# Binding the catalytic domain of a Planctomycetota oxidoreductase

The target is a protein from Planctomycetota that contains a pyruvate/ketoisovalerate oxidoreductase catalytic domain. Its site combines a helical surface, an adjoining strand and a nearby loop, and the binder is a 65-residue miniprotein.

Target sequence: MVHKIVPVPEELRSKKIILAGEAGQGIKLMAHALANILAKLGKEISLNLVYDAAVRGGNIHAEIVYSDDPIDVPFFEEADIGLQLSKTPDPSIRAKLMLIESSACGAECKKCEIKCPASDRVPFEKLAIEQFNSPIFVNMIALGRLLSKIGINLEKVDFASEFPPQFFNENIKAIRYGYTYKD

Starting binder: QWFERRLEFLFEARGYYEEKPLESGDETIDVFTFQNDDGNELVFYIRNPSEEVEEAREFARELQR

The predicted pose of the binder on its target:
């Protein structure tokens, strides 16, 4: 068997990703979908799902490390890229670049902007409602935006087993919409 | 072996289960989820070498209570 190794850019060899949101925003589904996509693309993966036990229905976050090499330490203090879907983001979550729901913190809350040294604000909820008639697709639009930001070639992604048959086509459309979304 | 050290050292697992494997071309990717007392989950994706899969299963059985 012959293996062809294609060099990849340094930024695609490994990344630390954090996905955060409120209960009910489908963070676990989004995290598993991302991890499954990366695994099928040949990456080593660790996924750490952290639930806020102090608050029922509270925040959830997922920590993903992917690498071309075996992962010895599946934990980190600062992500390379993060995604915050909560309207009241946790400011203790740190990333070099944060994708943020644009309605987060409202006009009176500046804490997220002060604590996010680099951010990409997208109206995920508005887009989900306008384009897909439901806010349940926020997580998949955001996942699409994230896949674009980390440089995944969407044409190489295999979605066949990632989603239950219910909403399968809509989830795919939402991911493609988020992937190509222009500000 | 290496699975054991990482799990015992970094994450005090109390339970485990296998999820549906992923199929990718000629590869099967097994997915193991380990849980701690807080309910947090650490998920591993193990590529198609049968020895690592059997080691992971053996380790997981030793964690069962």
């Amino acid at each position: 068997m012959v293996h062809k190794i294609v060099p990849v850019p340094e930024e695609l060899r490994s990344k630390k990703i954090i996905l955060a949101g409120e209960a009910g925003q489908g963070i676990k589904l989004m995290a598993h979908a991302l991890a499954n996509i990366l695994a099928k693309l040949g990456k080593e993966i660790s996924l750490n799902l952290v639930y806020d036990a102090a608050v029922r229905g509270g925040n959830i976050h997922a920590e993903i490390v992917y690498s071309d090499d075996p992962i010895d330490v599946p934990f980190f203090e600062e992500a390379d890229i993060g995604l915050q879907l909560s309207k009241t983001p946790d400011p203790s979550i740190r990333a070099k670049l944060m994708l943020i729901e644009s309605s987060a913190c409202g006009a009176e809350c500046k804490k997220c902007e002060i604590k996010c040294p680099a951010s990409d604000r997208v109206p995920f909820e508005k887009l989900a409602i306008e384009q897909f008639n439901s806010p349940i697709f926020v997580n998949m639009i955001a996942l699409g935006r994230l896949l674009s930001k980390i440089g995944i070639n969407l044409e190489k992604v295999d979605f066949a087993s990632e989603f239950p048959p219910q909403f399968f086509n809509e989830n795919i459309k939402a991911i493609r919409y988020g992937y190509t979304y222009k500000d | 072996q290496w699975f054991e050290r990482r799990l015992e050292f970094l994450f005090e697992a109390r339970g485990y289960y296998e999820e549906k494997p992923l199929e990718s071309g000629d590869e099967t990717i097994d997915v193991f989820t380990f849980q701690n007392d807080d309910g947090n989950e650490l998920v591993f994706y193990i590529r198609n070498p049968s020895e690592e899969v059997e080691e992971a299963r053996e380790f997981a059985r030793e964690l069962q209570r």

All structures and binding changes here are computed by a predictive model, not measured. Each mutant is built on the best design so far, and its replacements are kept only if it improves on that design.

## The binder's second strand and its neighbors

At the start, the binder's second strand pairs with the target's strand through backbone hydrogen bonds, Glu41 to target Leu49 and Val43 to target Leu47. The binder's first helix lies against the target loop around Asp72 and Phe75.

The first mutant changes Glu41 to Leu and Arg47 to Glu. As long as both are included, the binder is predicted to fall far short of the starting design. Glu41 forms a salt bridge with target Lys28, which leucine cannot do. Arg47 donates hydrogen bonds to the backbone of target Ala39, Gly42 and Lys43, a role unsuited to glutamate. This mutant and the eight that follow yield no reliable bound structure, so their explanations are inferences from the starting contacts.

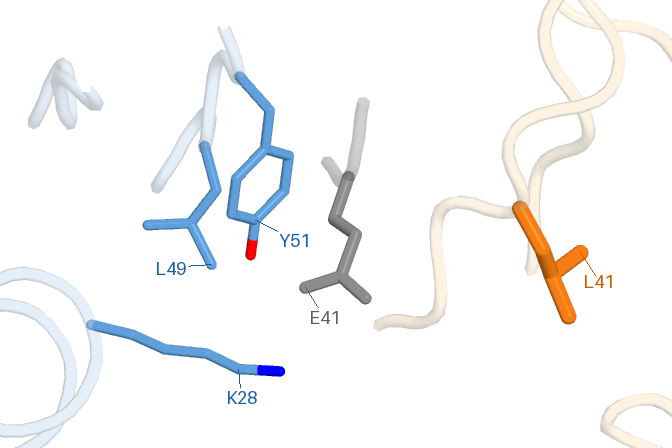
Glu41 to Leu, overlaid on the earlier pose, with the old side chain gray, the new one orange and target Lys28, Leu49 and Tyr51 blue. In every panel, a dashed line is a polar contact in that particular model; only those that persist from model to model count as bonds in the text.

When Trp2 to Leu and Leu42 to Ile are modeled together, the complex is destabilized. Trp2 only grazes target Asp72, whereas Leu42 rests on target Asn48 and Pro74. Isoleucine branches closer to the backbone and may fit that space less well.

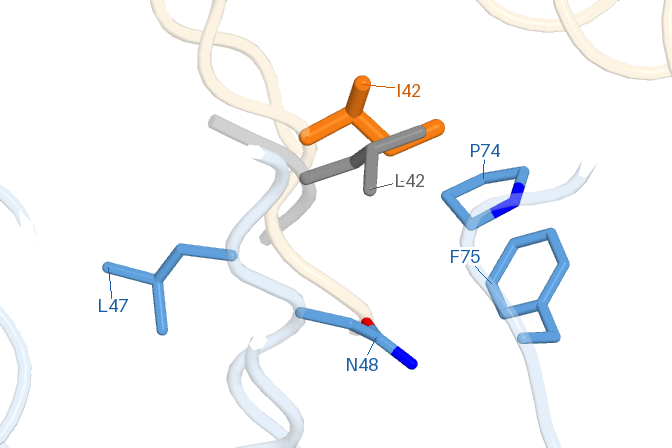
Leu42 to Ile, overlaid on the earlier pose, with target Leu47, Asn48, Pro74 and Phe75.

Together, Arg6 to Lys, Leu22 to Tyr and Phe44 to Tyr render the binder less sticky toward the target in the prediction. Arg6 hydrogen-bonds to the backbone of target Ile71, Leu22 leans on target Asn36, and Phe44 skims target Ile45. Shorter reach, greater bulk or an added hydroxyl could each be responsible.

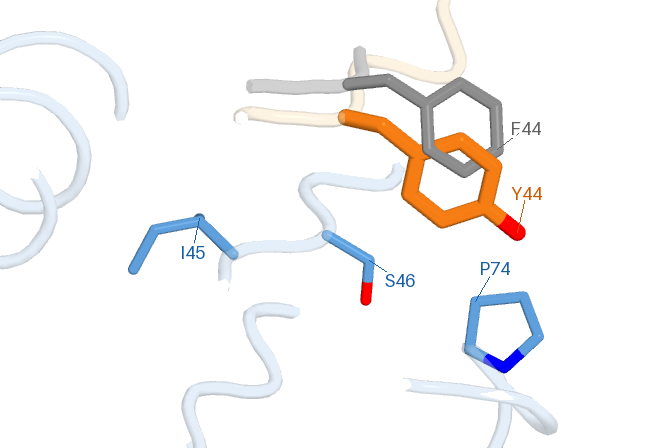
Phe44 to Tyr, with target Ile45, Ser46 and Pro74.

If Leu42 to Phe and Tyr45 to Ala are introduced, the computed verdict is severe impairment. Tyr45 covers target Ala35, Asn36, Ala39 and Ile45 and hydrogen-bonds to Asn36. Alanine would leave this largely nonpolar patch bare, while phenylalanine may crowd the space that Leu42 fills.

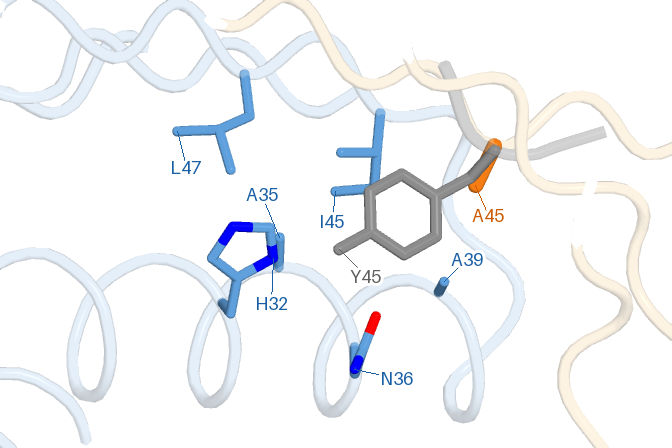
Tyr45 to Ala, with target His32, Ala35, Asn36, Ala39, Ile45 and Leu47.

Should Leu22 to Tyr and Asn40 to Lys be made, recognition of the target is expected to deteriorate sharply. Asn40 sits against target Val50 and hydrogen-bonds to the backbone of Tyr51. A long, charged lysine may suit that spot poorly, although the tyrosine near target Asn36 is again a suspect.

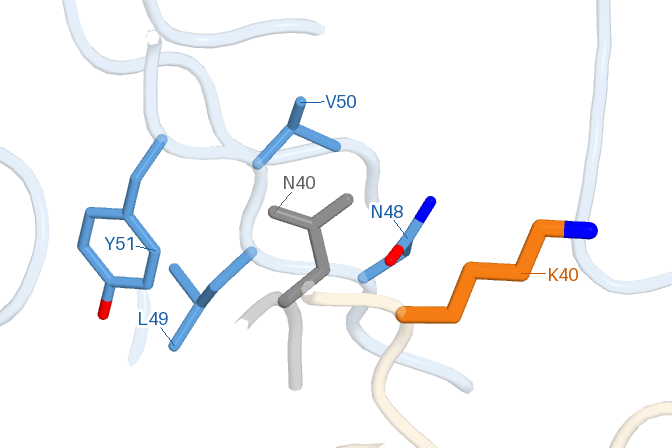
Asn40 to Lys, overlaid on the earlier pose, with target Asn48, Leu49, Val50 and Tyr51.

According to the prediction, Leu42 to Asp with Arg47 to Ile makes the binder much worse at holding the target. Aspartate would press a charge against target Pro74, and isoleucine offers no side-chain donor to the target backbone around Gly42.

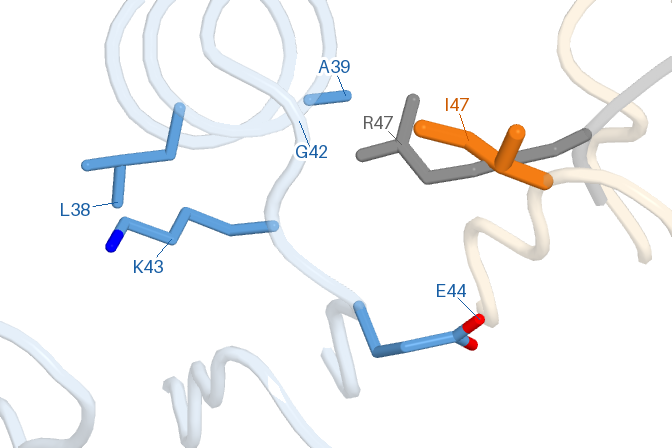
Arg47 to Ile, with target Leu38, Ala39, Gly42, Lys43 and Glu44.

As long as it carries Glu41 to Gly and Arg47 to Met, the binder is expected to trail the best design so far by a wide margin. Glycine gives up the salt bridge to target Lys28 and may loosen the strand. Methionine is long and flexible like arginine but lacks its charge and donors.

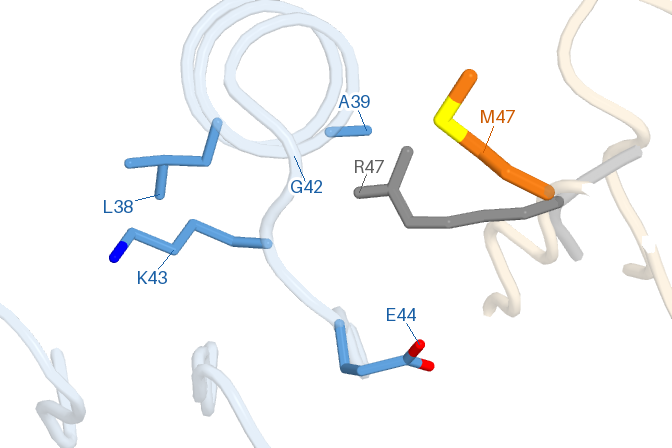
Arg47 to Met, overlaid on the earlier pose, with target Leu38, Ala39, Gly42, Lys43 and Glu44.

When Glu19 to Gln and Asn40 to Phe are modeled, the complex is greatly destabilized. Glu19 hardly reaches target His32, so the likelier cause is a large, nonpolar ring replacing the compact amide beside target Val50 and Tyr51.

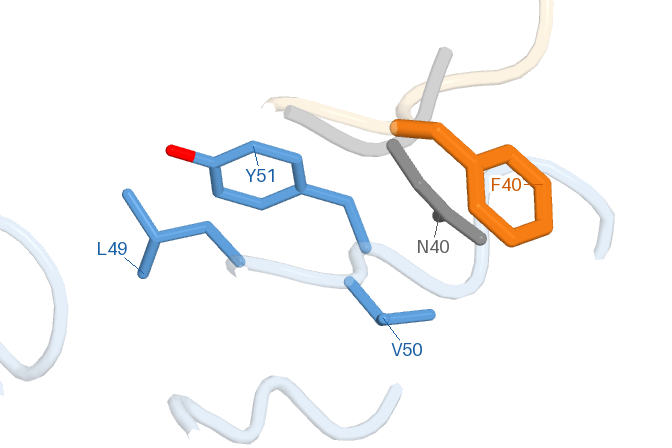
Asn40 to Phe, with target Leu49, Val50 and Tyr51.

Combining Trp2 to Lys, Tyr17 to Asp and Glu41 to Tyr leaves the modeled binder far less sticky. The first two lie in loops that only brush target Asp72 and Lys28, respectively. Suspicion therefore falls on the lost negative charge at position 41, since tyrosine cannot form a salt bridge with target Lys28.

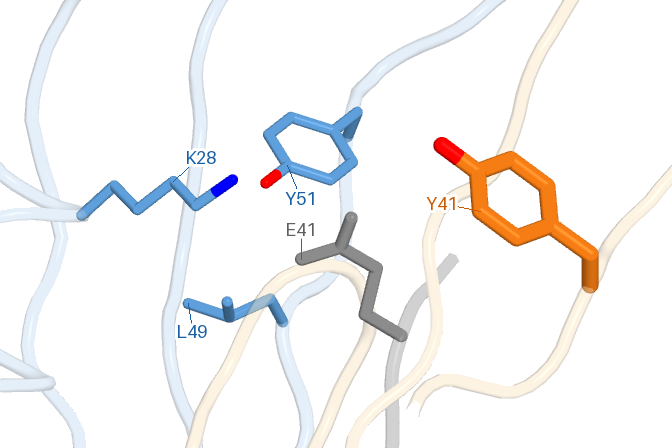
Glu41 to Tyr, overlaid on the earlier pose, with target Lys28, Leu49 and Tyr51.

## The binder's first helix and the adjacent strands

If Glu4 to Ser, Phe11 to Leu and Arg47 to Lys are introduced, the predicted verdict is improvement. Ser4 hydrogen-bonds to target Asp72, which glutamate would tend to repel. Leu11 gives up the contact with target Phe75, but binder Leu7 now settles on target Asp72 and Pro74, and Arg6 moves onto target Val73. Lys47 keeps a positive charge but loses arginine's hydrogen bonds, so those are evidently dispensable here. The gain may come from reseating the helix, and all three replacements are carried forward.

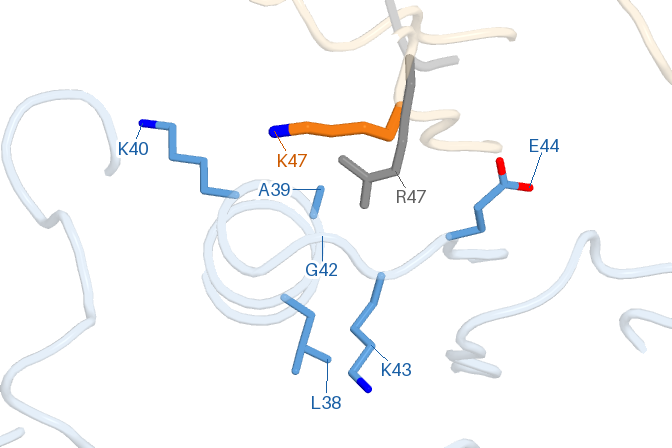
Arg47 to Lys, with target Leu38, Ala39, Lys40, Gly42, Lys43 and Glu44.

Should Arg14 to Pro and Ile29 to Leu be made, predicted recognition deteriorates. Proline loses arginine's contact with target Phe75 and tends to disrupt helices. Leu29, in the first strand, keeps target Ala39 but no longer reaches Lys40. The binder shifts, and its Ser4 and Leu7 both release target Asp72.

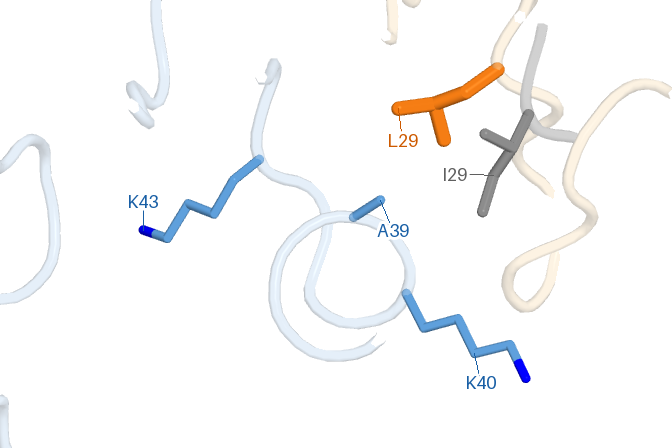
Ile29 to Leu, with target Ala39, Lys40 and Lys43.

According to the model, Leu10 to Trp with Glu41 to Val weakens the binder's hold. Trp10 contacts target Phe75 in place of Val73, displacing perhaps the binder's Arg14, which loses Phe75. Val41 preserves the backbone bond to target Leu49 but forfeits the Lys28 salt bridge and the packing against Leu49 and Tyr51. Strand pairing alone seems not to replace the glutamate side chain.

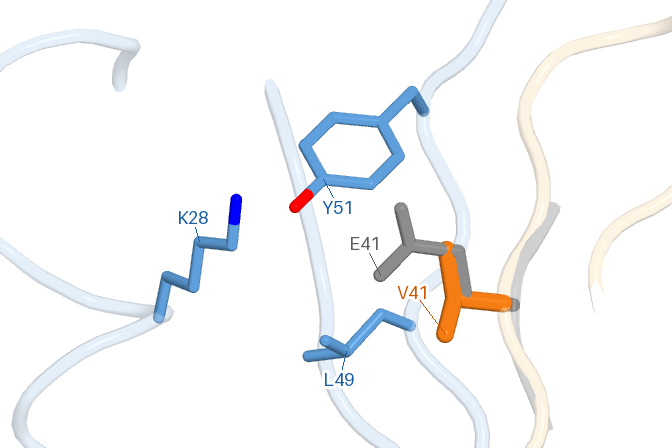
Glu41 to Val, with target Lys28, Leu49 and Tyr51.

## Contacts along the target's helix, strand and loop

With Phe32 to Tyr and Tyr45 to Trp included, the binder is predicted to outbind the best design so far. Position 32 makes no lasting target contact either way. Trp45 retains target Ala35, Ala39 and Ile45, spreads onto His32 and Leu47, and hydrogen-bonds to Asn36 instead of His32. The broader indole ring probably covers this patch more fully. Both replacements are kept.

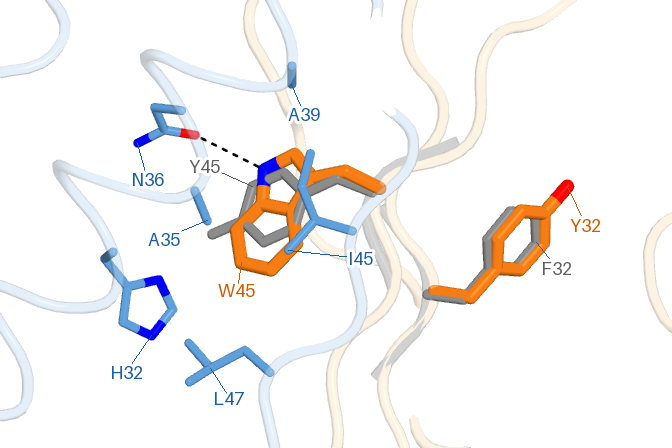
Tyr45 to Trp and Phe32 to Tyr, with target His32, Ala35, Asn36, Ala39, Ile45 and Leu47.

When Arg6 to Lys and Asn40 to His are modeled, the complex is essentially unaffected. Lys6 still lies on target Val73, and His40 on target Val50, though the hydrogen bond to target Tyr51 disappears. Position 40 may need a modestly sized polar group more than that particular bond. Neither replacement is retained.

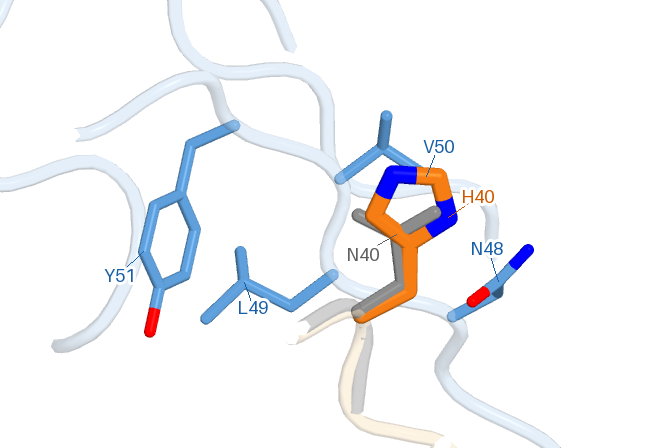
Asn40 to His, with target Asn48, Leu49, Val50 and Tyr51.

Ser4 to Trp and Ile46 to Trp render the binder much less sticky in the prediction. Trp4 loses the hydrogen bond to target Asp72. Ile46 rests on target Glu44, whereas Trp46 only skims Glu44 and Ile71. Neither large ring finds a snug place, and new contacts from binder Phe3 and Phe44 apparently fail to compensate.

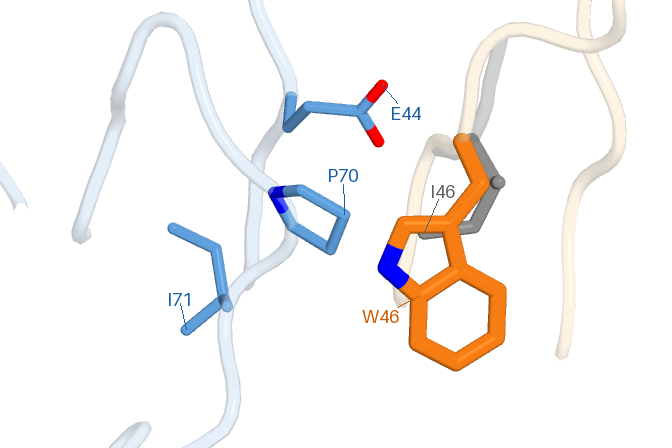
Ile46 to Trp, with target Glu44, Pro70 and Ile71.

If Leu10 to Tyr and Ile46 to Val are introduced, the computed verdict is improvement. Tyr10 spans target Val73 and Phe75, where leucine reaches only the former and the earlier tryptophan only the latter. Val46 loosens its contact with target Glu44, while binder Lys47 gains a hydrogen bond to the backbone of target Asp68, and Glu41 gains one to target Tyr51. Binder Tyr16 loses its contacts with target Asn48 and Phe75. The bridging ring plausibly helps, but the credit is shared, and both replacements are carried forward.

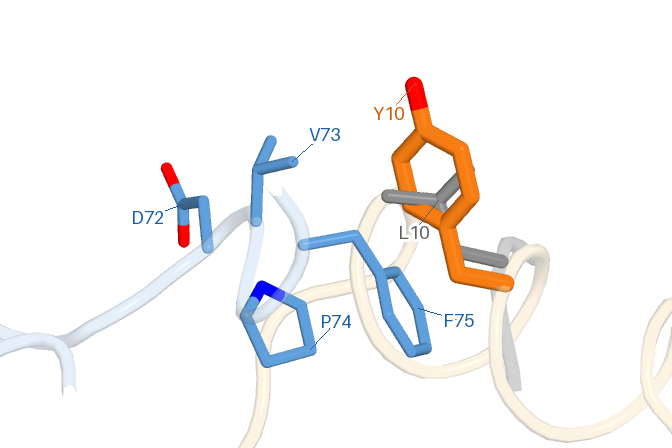
Leu10 to Tyr, with target Asp72, Val73, Pro74 and Phe75.

Should Leu42 to Phe and Trp45 to Tyr be made, recognition is expected to deteriorate greatly. Tyr45 no longer covers target His32 or Leu47. Phe42 adds a contact with target Leu47, yet binder Ser4 and Leu7 leave target Asp72, and Tyr10 leaves target Val73. The bulkier residue at 42 may push the binder's helix off its seat.

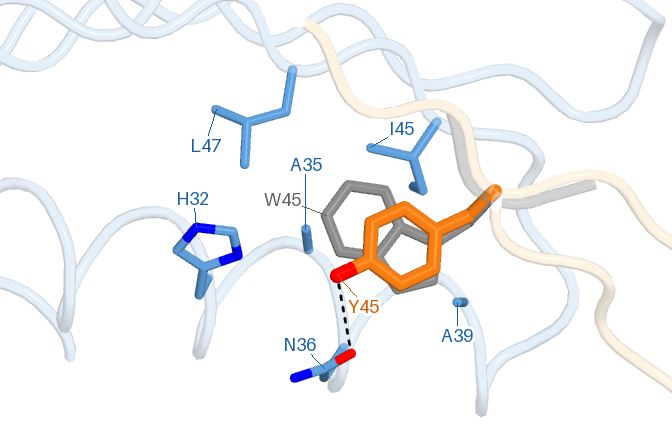
Trp45 to Tyr, with target His32, Ala35, Asn36, Ala39, Ile45 and Leu47.

According to the prediction, Asp38 to Lys with Trp45 to Tyr makes the binder worse at holding the target. Loop position 38 has no persistent target contact in either form. Tyr45 hydrogen-bonds to target His32 instead of Asn36 and stops packing against His32 and Leu47. This again points to the value of tryptophan, although the charge reversal may contribute.

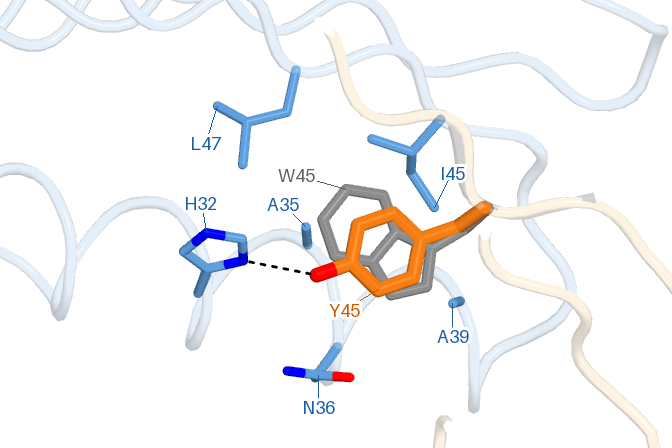
Trp45 to Tyr, with target His32, Ala35, Asn36, Ala39, Ile45 and Leu47.

## The whole interface

The best design overall carries Glu4 to Ser, Leu10 to Tyr, Phe11 to Leu, Phe32 to Tyr, Tyr45 to Trp, Ile46 to Val and Arg47 to Lys. It is predicted to bind far better than the starting design, and its interface is modeled with confidence.

Final binder: QWFSRRLEFYLEARGYYEEKPLESGDETIDVYTFQNDDGNELVFWVKNPSEEVEEAREFARELQR

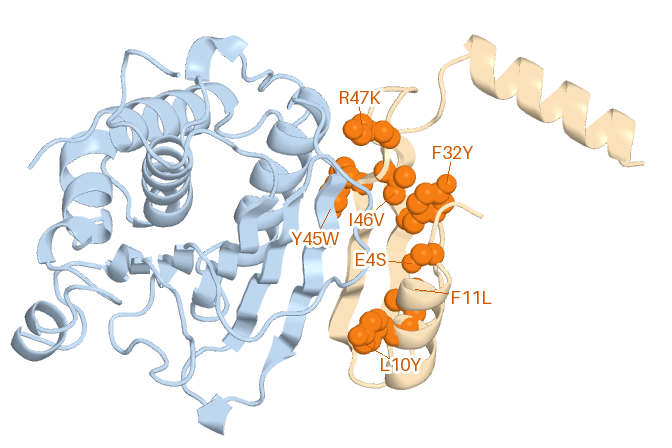
The final complex, with the target pale blue, the binder pale orange and side chains that differ from the start as orange spheres.

The predictions favor a binder strand paired with the target's strand and anchored by three side chains: glutamate at 41 for target Lys28, leucine at 42 against target Asn48, Pro74 and Phe75, and tryptophan at 45 across the patch around target Ala35, Ala39 and Ile45. On either side, they favor a compact polar residue at 40 and a positive one at 47. Facing the target loop, they favor a small hydrogen-bond donor at 4 for Asp72, and tyrosine at 10 across Val73 and Phe75, supported by binder Leu7 and Arg14.

Because every mutant combines replacements, these preferences remain inferences. The predictions argue against removing the charge at 41, reshaping Leu42, shrinking the ring at 45, and placing lysine or phenylalanine at 40, tryptophan at 4 or 46, or proline in the binder's first helix.